# Mutating a minibinder against a cyclic nucleotide-binding domain protein

The starting design is a three-helix, 78-residue minibinder that lays its first helix across a cyclic nucleotide-binding domain-containing protein from Rhodospirillales.

Target: MLKFLDRRVVKSGDTIFKEGDAGDQAFVVQAGTVELCKSGQPFAELGPNTIFGEMALIDGAPRMATARAKTEVTLIVVPRAMLDKKLRGVDPFVTRLLSILVQNVRSMATRL

Starting binder: QKKKEKKKEKSIKSFLKFIKHAQALIFALLLFIDGEISEEEFEKALEEYLKIIKEIDPEAFEALMKLLEEYEEEEESQ

Predicted complex (target, then binder):
């Protein structure tokens, strides 16, 4: 999956996407640290081997948070079509687990 | 009143840890279905997430455990 995807380098301090934007890509952190902010408040720091921006692709909602490069970051760009293709025809267990995880994150985010 | 503010700050720090582990597990799941990591590697990531949510959101923990138990029962019936 990842070896065929484009890479994007983002300078420290630059915004990757803003809360409320429409989203058609997710990102995997290959190197560096990404900071997630909601309503101007940092609520997560994501390092290598994490994904972000995927929830807008899964449920179609606007970006839940602003993503900013806290350090210089290297991102692997995951297009919507690729994520959709990966999720077609998977074992229902996978779909149910993913739904629970997304709901866990959304539920926790509303507590802030 | 000070206890409430300190408890809220502690909850926020726990929440930050939760989000990091949740996003790591979601990525691990995608790698697992793509064949990039082993079942053992995925289960390890799942166990780490379970430890986190048990302390932070017991209802979410119970829902996830129920799903895992159903999945194990289906495997054993084969």
């Amino acid at each position: 999956m990842l070896k065929f995807l484009d890479r994007r380098v983002v300078k420290s301090g630059d915004t990757i996407f803003k809360e409320g934007d429409a989203g058609d890509q997710a990102f995997v952190v290959q190197a560096g640290t990404v900071e997630l902010c909601k309503s101007g408040q940092p609520f997560a720091e994501l390092g290598p081997n994490t994904i972000f921006g995927e929830m807008a692709l899964i449920d179609g909602a606007p970006r839940m948070a602003t993503a900013r490069a806290k350090t210089e970051v290297t991102l692997i760009v995951v297009p919507r079509a690729m994520l959709d293709k990966k999720l077609r025809g998977v074992d229902p267990f996978v779909t149910r687990l993913l739904s629970i995880l997304v709901q866990n994150v959304r539920s926790m985010a509303t507590r802030l | 009143q000070k206890k409430k503010e300190k408890k809220k700050e502690k909850s926020i720090k726990s929440f930050l840890k939760f989000i990091k582990h949740a996003q790591a597990l979601i990525f691990a799941l995608l790698l697992f279905i793509d064949g990039e990591i082993s079942e053992e590697e995925f289960e390890k990531a799942l166990e780490e997430y379970l430890k986190i949510i048990k302390e932070i959101d017991p209802e979410a923990f119970e829902a996830l455990m129920k799903l895992l138990e159903e999945y194990e029962e289906e495997e054993e019936s084969q």

Along that helix, binder Phe15, Phe18, Ile19, Ile26 and Phe27 cover mostly hydrophobic surface, while binder Gln23 hydrogen-bonds to target Glu54. From the other helices, binder Tyr49 meets target Leu101, and binder Leu67 sits beside target Phe93. All structures and binding effects here are computed, not measured.

## Trial 1: Leu31→Lys + Ile33→Leu

Problem: What do a new charge and a rebranched side chain do late in helix 1?

Solution: Leu31→Lys + Ile33→Leu is predicted to diminish binding. Binder position 31 only grazes the target either way, while Leu33 trades target Lys86 for Val90. Neither mutation can be blamed separately, and the start remains the running best.

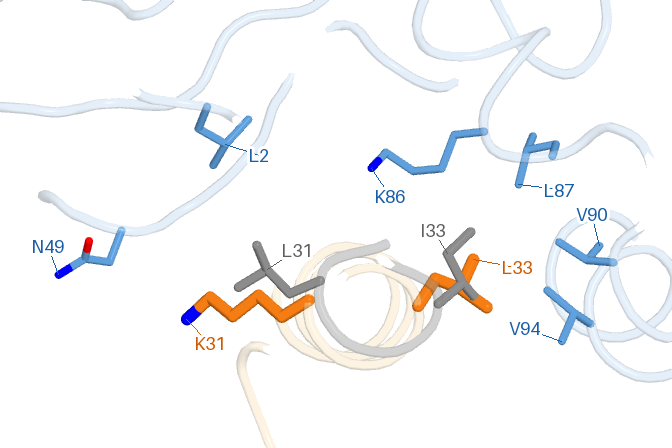
Leu31→Lys + Ile33→Leu near target Leu2, Lys86 and Val90, with old side chains gray, new ones orange and target residues blue. These views use one predicted model apiece and draw its polar contacts as dashes; the discussion ignores those that don't recur across predictions.

## Trial 2: Leu25→Glu + Tyr49→Arg

Problem: Can charges sit beside target Leu101?

Solution: Predicted affinity is far lower with Leu25→Glu + Tyr49→Arg, and no reliable pose emerges. Both original side chains cover target Leu101, so the cost may come from burying charges against a nonpolar surface.

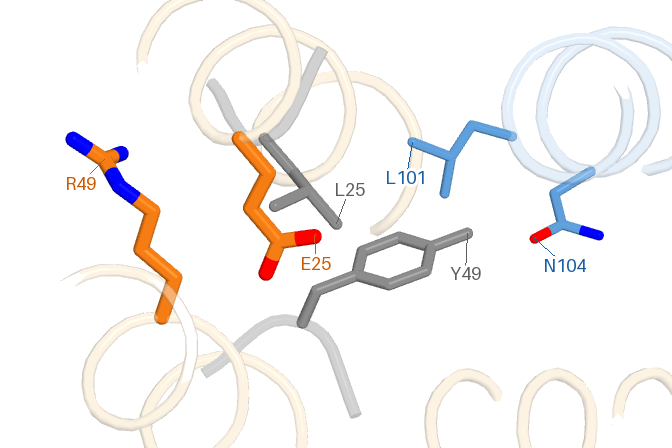
Leu25→Glu + Tyr49→Arg laid onto the earlier pose, beside target Leu101 and Asn104.

## Trial 3: Ser11→Leu + Ile19→Thr + Leu29→Thr

Problem: What happens when polarity is redistributed along helix 1?

Solution: Ser11→Leu + Ile19→Thr + Leu29→Thr is predicted to boost binding, and all three carry forward. Binder Thr19 gives up target Val105 but hydrogen-bonds to the backbone of target Phe43. Binder Thr29 keeps target Leu97 and Leu98, and position 11 makes no lasting contact. Threonine's ability to both pack and hydrogen-bond may help, though no mutation is isolated.

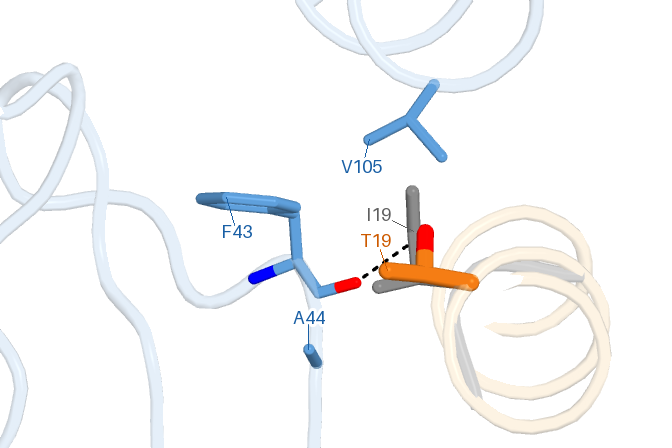
Ile19→Thr with target Phe43, Ala44 and Val105.

## Trial 4: Leu25→Ala

Problem: Is a methyl group enough at position 25?

Solution: Leu25→Ala scores below the running best. Leucine rests against target Leu101, which alanine hardly reaches, suggesting that this hydrophobic contact is worth keeping.

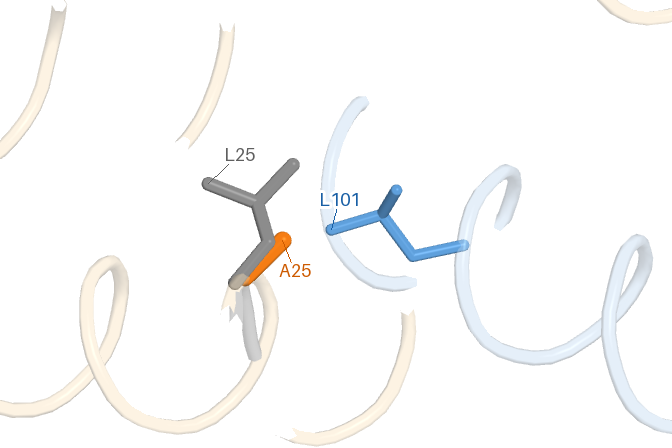
Leu25→Ala beside target Leu101.

## Trial 5: Leu67→Phe

Problem: Does an aromatic ring suit helix 3?

Solution: Predicted affinity is higher with Leu67→Phe, which joins the running best. The ring meets the same target residues, Phe93, Arg96, Leu97 and Ile100, and probably fills that patch more fully. Binder Leu64 also reaches target Ile100, although binder Glu70 loses its salt bridge to target Arg96.

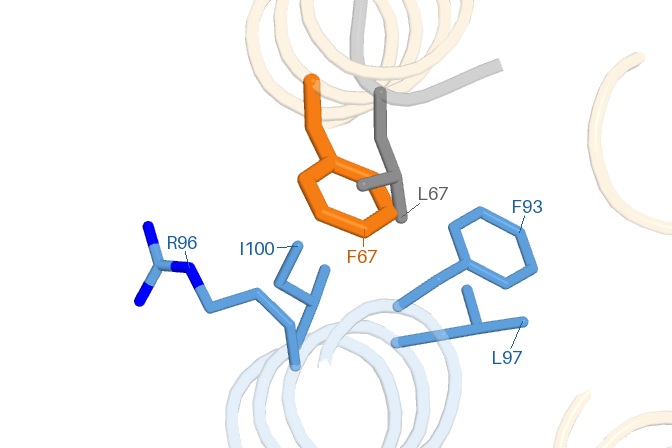
Leu67→Phe among target Phe93, Arg96, Leu97 and Ile100.

## Trial 6: Tyr49→Lys + Leu64→Met + Phe67→Val

Problem: Can nonaromatic side chains serve at these positions?

Solution: Predicted binding is sharply reduced by Tyr49→Lys + Leu64→Met + Phe67→Val. The pose is uncertain, but removing the rings that cover target Leu101 and Phe93 plausibly strips away useful packing.

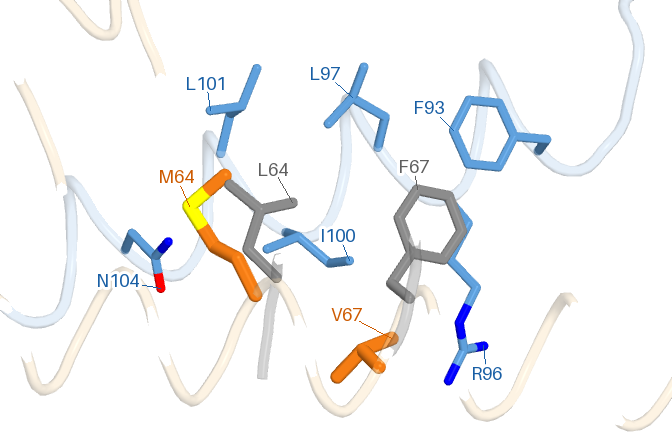
Leu64→Met + Phe67→Val near target Phe93, Leu97 and Ile100.

## Trial 7: Gln23→Asp + Leu64→Tyr

Problem: How does an acid in helix 1 combine with a ring in helix 3?

Solution: Gln23→Asp + Leu64→Tyr scores far below the running best, without a dependable pose. Aspartate could repel target Glu54, glutamine's hydrogen-bond partner, and tyrosine may fit poorly near target Ile100.

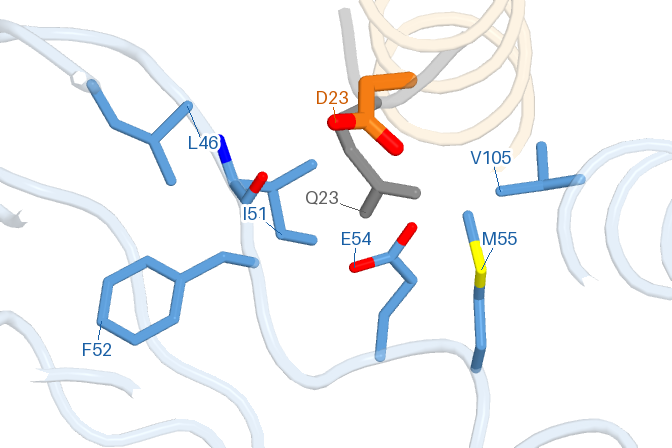
Gln23→Asp near target Leu46, Ile51 and Glu54.

## Trial 8: Ile26→Leu + Ile56→Val

Problem: Do conservative hydrophobic swaps matter?

Solution: Ile26→Leu + Ile56→Val lowers predicted affinity. Binder Val56 still meets target Met108, but binder Leu26 loses target Ile51 and Leu98. Shape at position 26 seems the likelier cause, though the pair leaves that open.

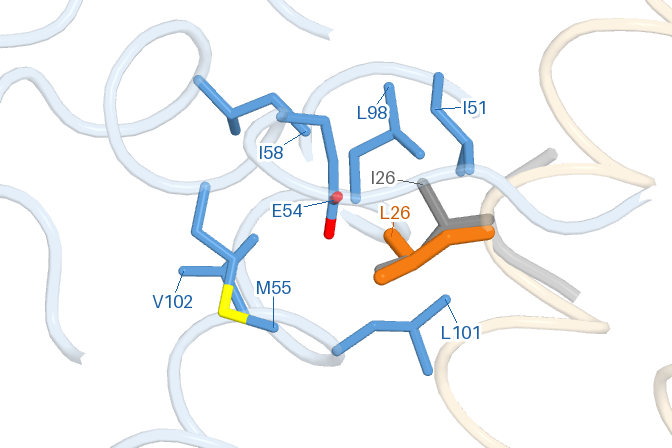
Ile26→Leu among target Ile51, Glu54, Leu98 and Leu101.

## Trial 9: Gln23→Asp

Problem: What does this aspartate do alone?

Solution: Gln23→Asp is predicted to diminish binding greatly. Hydrogen bonds to target Glu54 and the target Ile51 backbone disappear, and the new carboxylate sits near Glu54's own negative charge. Binder Thr19 also loses its backbone bond. In this setting, lost bonds and repulsion probably add up.

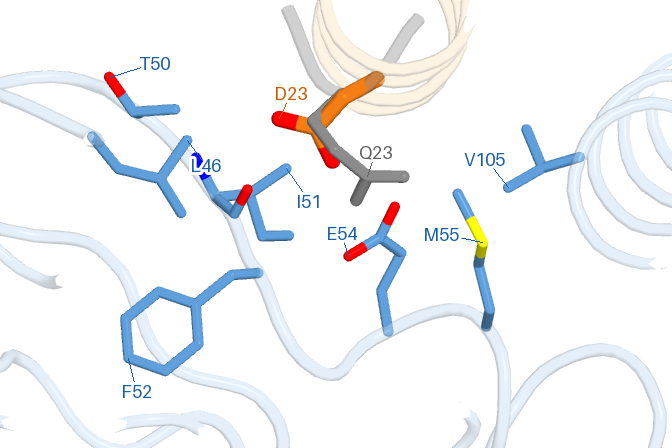
Gln23→Asp beside target Ile51 and Glu54.

## Trial 10: Ala22→Gly + Phe67→Trp

Problem: What if one side chain shrinks while another grows?

Solution: Predicted affinity is much lower with Ala22→Gly + Phe67→Trp. Tryptophan keeps phenylalanine's partners, and glycine loses only a glancing contact with target Val105, though binder Phe18 and Phe42 also shed packing. Glycine may loosen the helix, or tryptophan may crowd its neighbours.

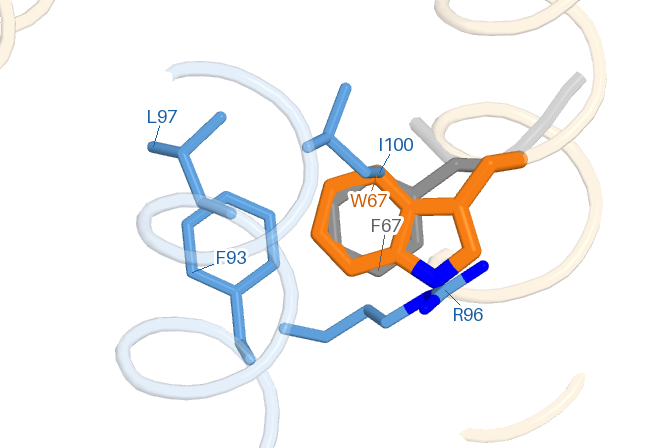
Phe67→Trp among target Phe93, Arg96, Leu97 and Ile100.

## Trial 11: Leu31→Met + Asp34→Tyr + Tyr49→Trp

Problem: How does the interface take extra bulk?

Solution: Leu31→Met + Asp34→Tyr + Tyr49→Trp scores far below the running best and cannot be placed reliably. Removing binder Asp34's salt bridge to target Lys86 may contribute, as may removing binder Tyr49, which hydrogen-bonds to target Asn104.

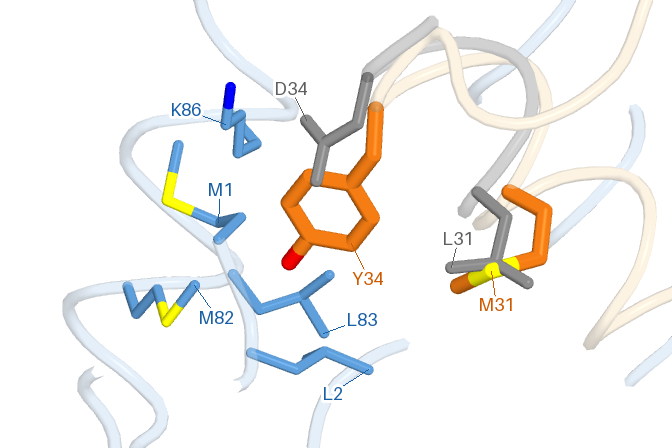
Leu31→Met + Asp34→Tyr near target Met1, Leu2 and Lys86.

## Trial 12: Phe15→His + Lys20→Arg

Problem: What do a more polar ring and a different base change?

Solution: Predicted binding is essentially unchanged by Phe15→His + Lys20→Arg, so neither is kept. Histidine loses target Arg111 but retains Met108 and Leu112, perhaps preserving enough packing. Arginine, like lysine, merely skims the surface.

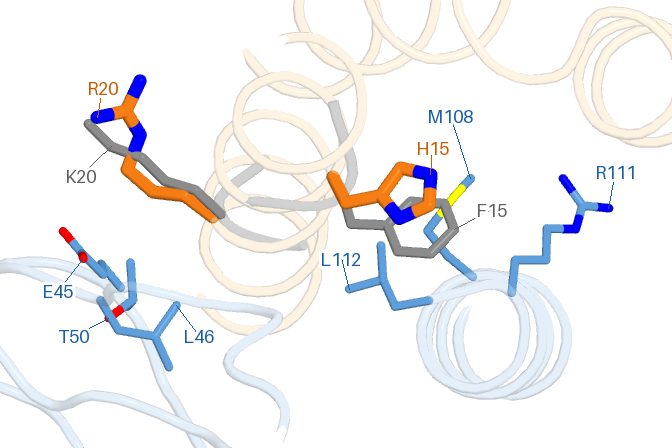
Phe15→His + Lys20→Arg near target Glu45, Met108, Arg111 and Leu112.

## Trial 13: Ala22→Asn + Gln23→His + Ile26→Ser

Problem: Can the middle of the interface become more polar?

Solution: Ala22→Asn + Gln23→His + Ile26→Ser greatly reduces predicted binding. Asparagine gains a hydrogen bond to the backbone of target Leu101, but histidine loses glutamine's bonds and serine scarcely reaches isoleucine's partners. The losses apparently outweigh the gain.

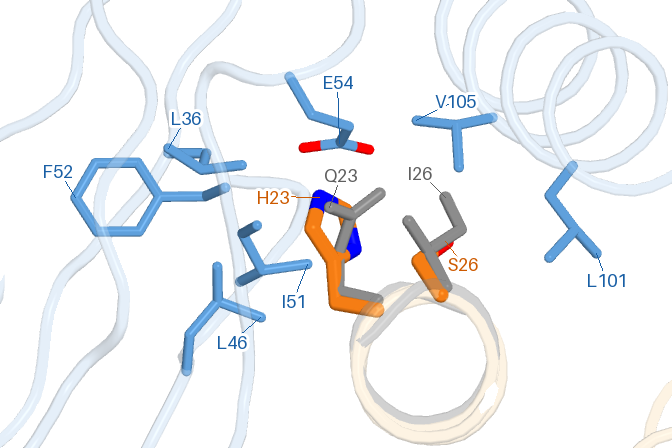
Gln23→His + Ile26→Ser near target Ile51, Glu54 and Leu101.

## Trial 14: Thr19→Ser + Ala22→Thr + Phe67→Gln

Problem: How do small hydroxyl side chains and an amide fare together?

Solution: With Thr19→Ser + Ala22→Thr + Phe67→Gln, predicted affinity is far lower. Serine keeps the backbone bond and threonine adds packing, but glutamine retains only target Ile100. Uncovering the patch around target Phe93 is a plausible cause.

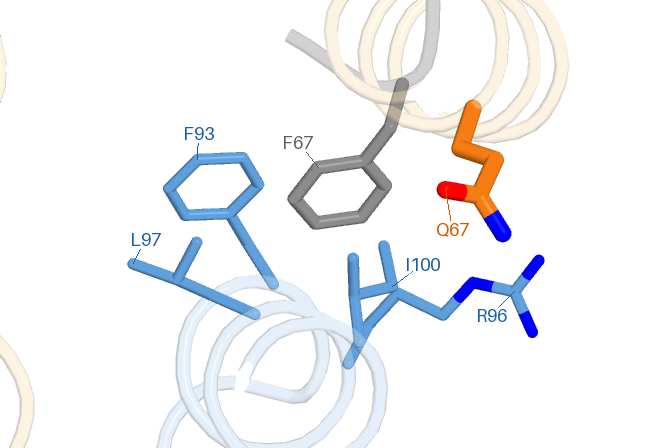
Phe67→Gln with target Phe93, Arg96, Leu97 and Ile100.

## Trial 15: Leu16→Gly + Gln23→Asp

Problem: What does the aspartate do with a glycine two turns away?

Solution: Predicted binding is improved by Leu16→Gly + Gln23→Asp, and both enter the running best. Glycine largely releases target Phe43 and Ala44, while binder Ile12 and Phe15 now reach Phe43. Binder Asp23 still faces the like charge of target Glu54, and binder Thr19 loses its backbone bond.

The only difference from trial 9 is glycine, so it makes the difference in this background. Removing leucine may let the helix settle differently, though the contacts do not fully explain the reversal.

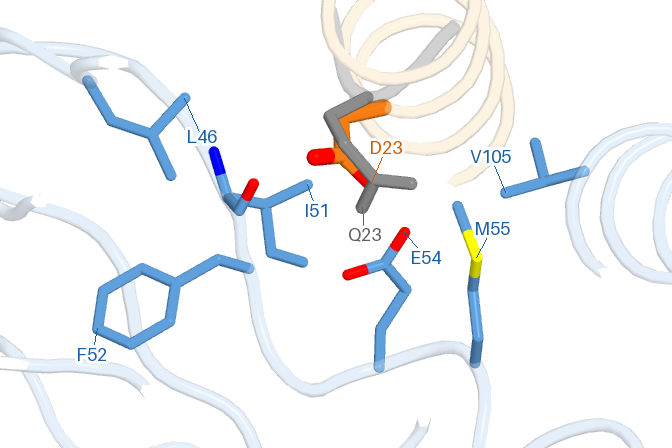
Gln23→Asp with target Ile51, Glu54 and Met55.

## Trial 16: Ala22→Thr + Ile33→Leu

Problem: Does altered branching along helix 1 make a difference?

Solution: Ala22→Thr + Ile33→Leu scores about level with the running best and is not kept. Threonine sits closer to target Met55, Leu101 and Val105, and leucine adds target Val90. Packing lost by binder Ile26 and Phe42 may cancel those gains.

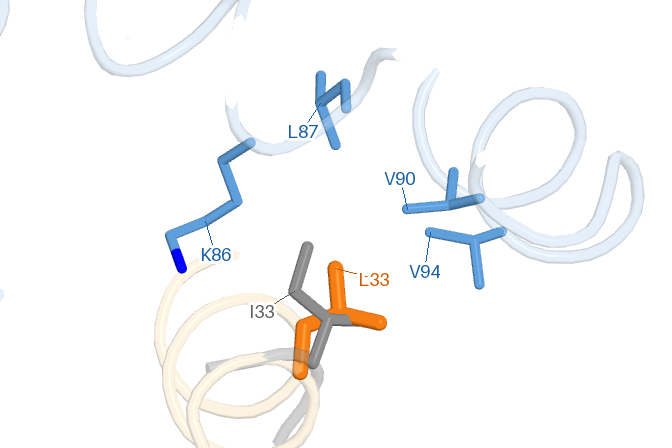
Ile33→Leu near target Val90 and Val94.

## Trial 17: Ser14→Asp + Leu64→Tyr

Problem: How does tyrosine at position 64 pair with a peripheral acid?

Solution: Ser14→Asp + Leu64→Tyr is predicted to diminish binding sharply. Binder position 14 still just brushes target Met108, and tyrosine leans on target Leu97. These contacts do not explain the drop.

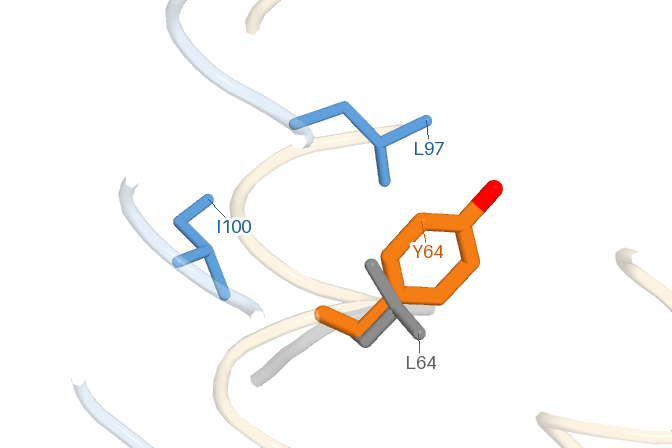
Leu64→Tyr beside target Leu97 and Ile100.

## Trial 18: Lys3→Met + Ala22→Thr + Leu64→Tyr

Problem: Does that tyrosine behave differently in other company?

Solution: Lys3→Met + Ala22→Thr + Leu64→Tyr scores far below the running best. Methionine stays off the interface, threonine packs as in trial 16, and tyrosine even hydrogen-bonds to target Asn104 and the Leu101 backbone. Tyrosine is never tried alone, but its recurrence in large drops suggests a cost that contacts miss.

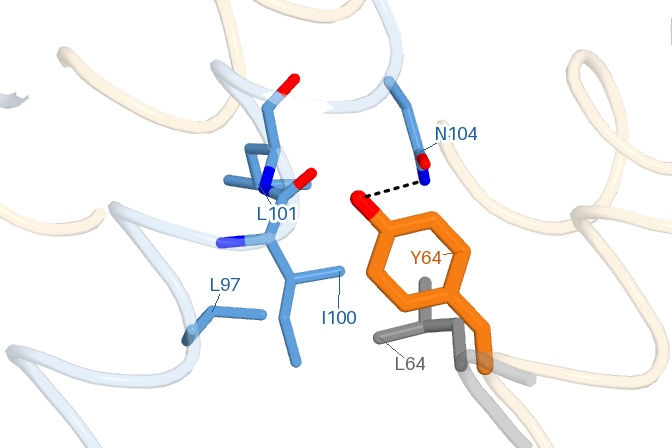
Leu64→Tyr with target Ile100, Leu101 and Asn104.

## Trial 19: Ile26→Lys + Phe27→Trp + Tyr71→Leu

Problem: Can a lysine near target Glu54 work alongside changes to two rings?

Solution: Predicted affinity is much lower for Ile26→Lys + Phe27→Trp + Tyr71→Leu, with no trustworthy pose. Binder position 26 has mostly nonpolar neighbours, which probably disfavor a charge. Leucine also cannot replace binder Tyr71's side-chain hydrogen bonding near target Asp91.

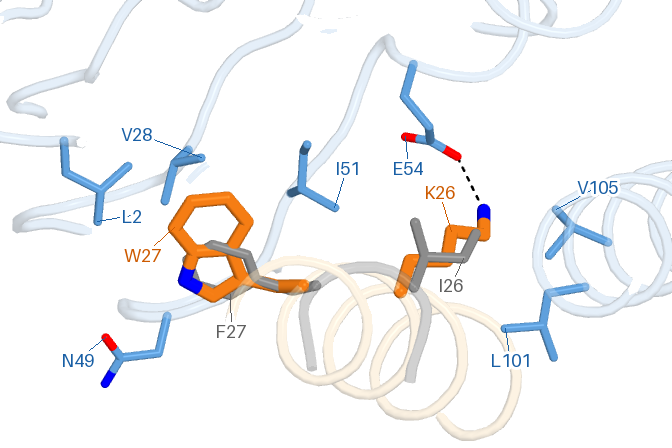
Ile26→Lys + Phe27→Trp near target Val28, Ile51, Glu54 and Leu101.

## What this target wants

The overall best comes from trial 15 and carries Ser11→Leu + Leu16→Gly + Ile19→Thr + Gln23→Asp + Leu29→Thr + Leu67→Phe. Its predicted affinity is far higher than the start's, and its interface is confidently modelled.

Final binder: QKKKEKKKEKLIKSFGKFTKHADALIFATLLFIDGEISEEEFEKALEEYLKIIKEIDPEAFEALMKFLEEYEEEEESQ

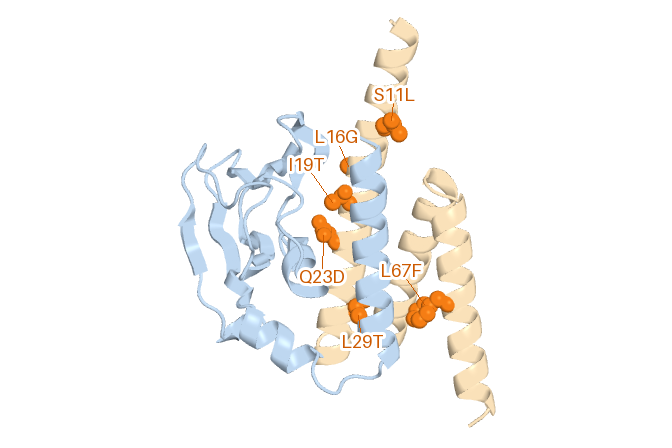
The final complex, with the target pale blue, the binder pale orange and side chains that differ from the start as orange spheres.

The predictions favor a well-fitted hydrophobic face. On the binder, that means isoleucine at 26 against target Leu98 and Leu101, leucine at 25 and tyrosine at 49 also covering Leu101, and phenylalanine at 67 beside target Phe93. Binder Phe15 and Phe18 cover target Val105 and Met108, while binder Asp34 and Asp57 form salt bridges with target Lys86 and Arg111. Threonine is accommodated at binder positions 19 and 29.

Binder position 23 depends on context: hydrogen-bonding glutamine is favored with Leu16, and aspartate comes out ahead only alongside Gly16. The predictions disfavor designs with charged or small side chains at 25 or 26, charges at 49, valine or glutamine at 67, or tyrosine at 64, though most of that evidence comes from combined mutations.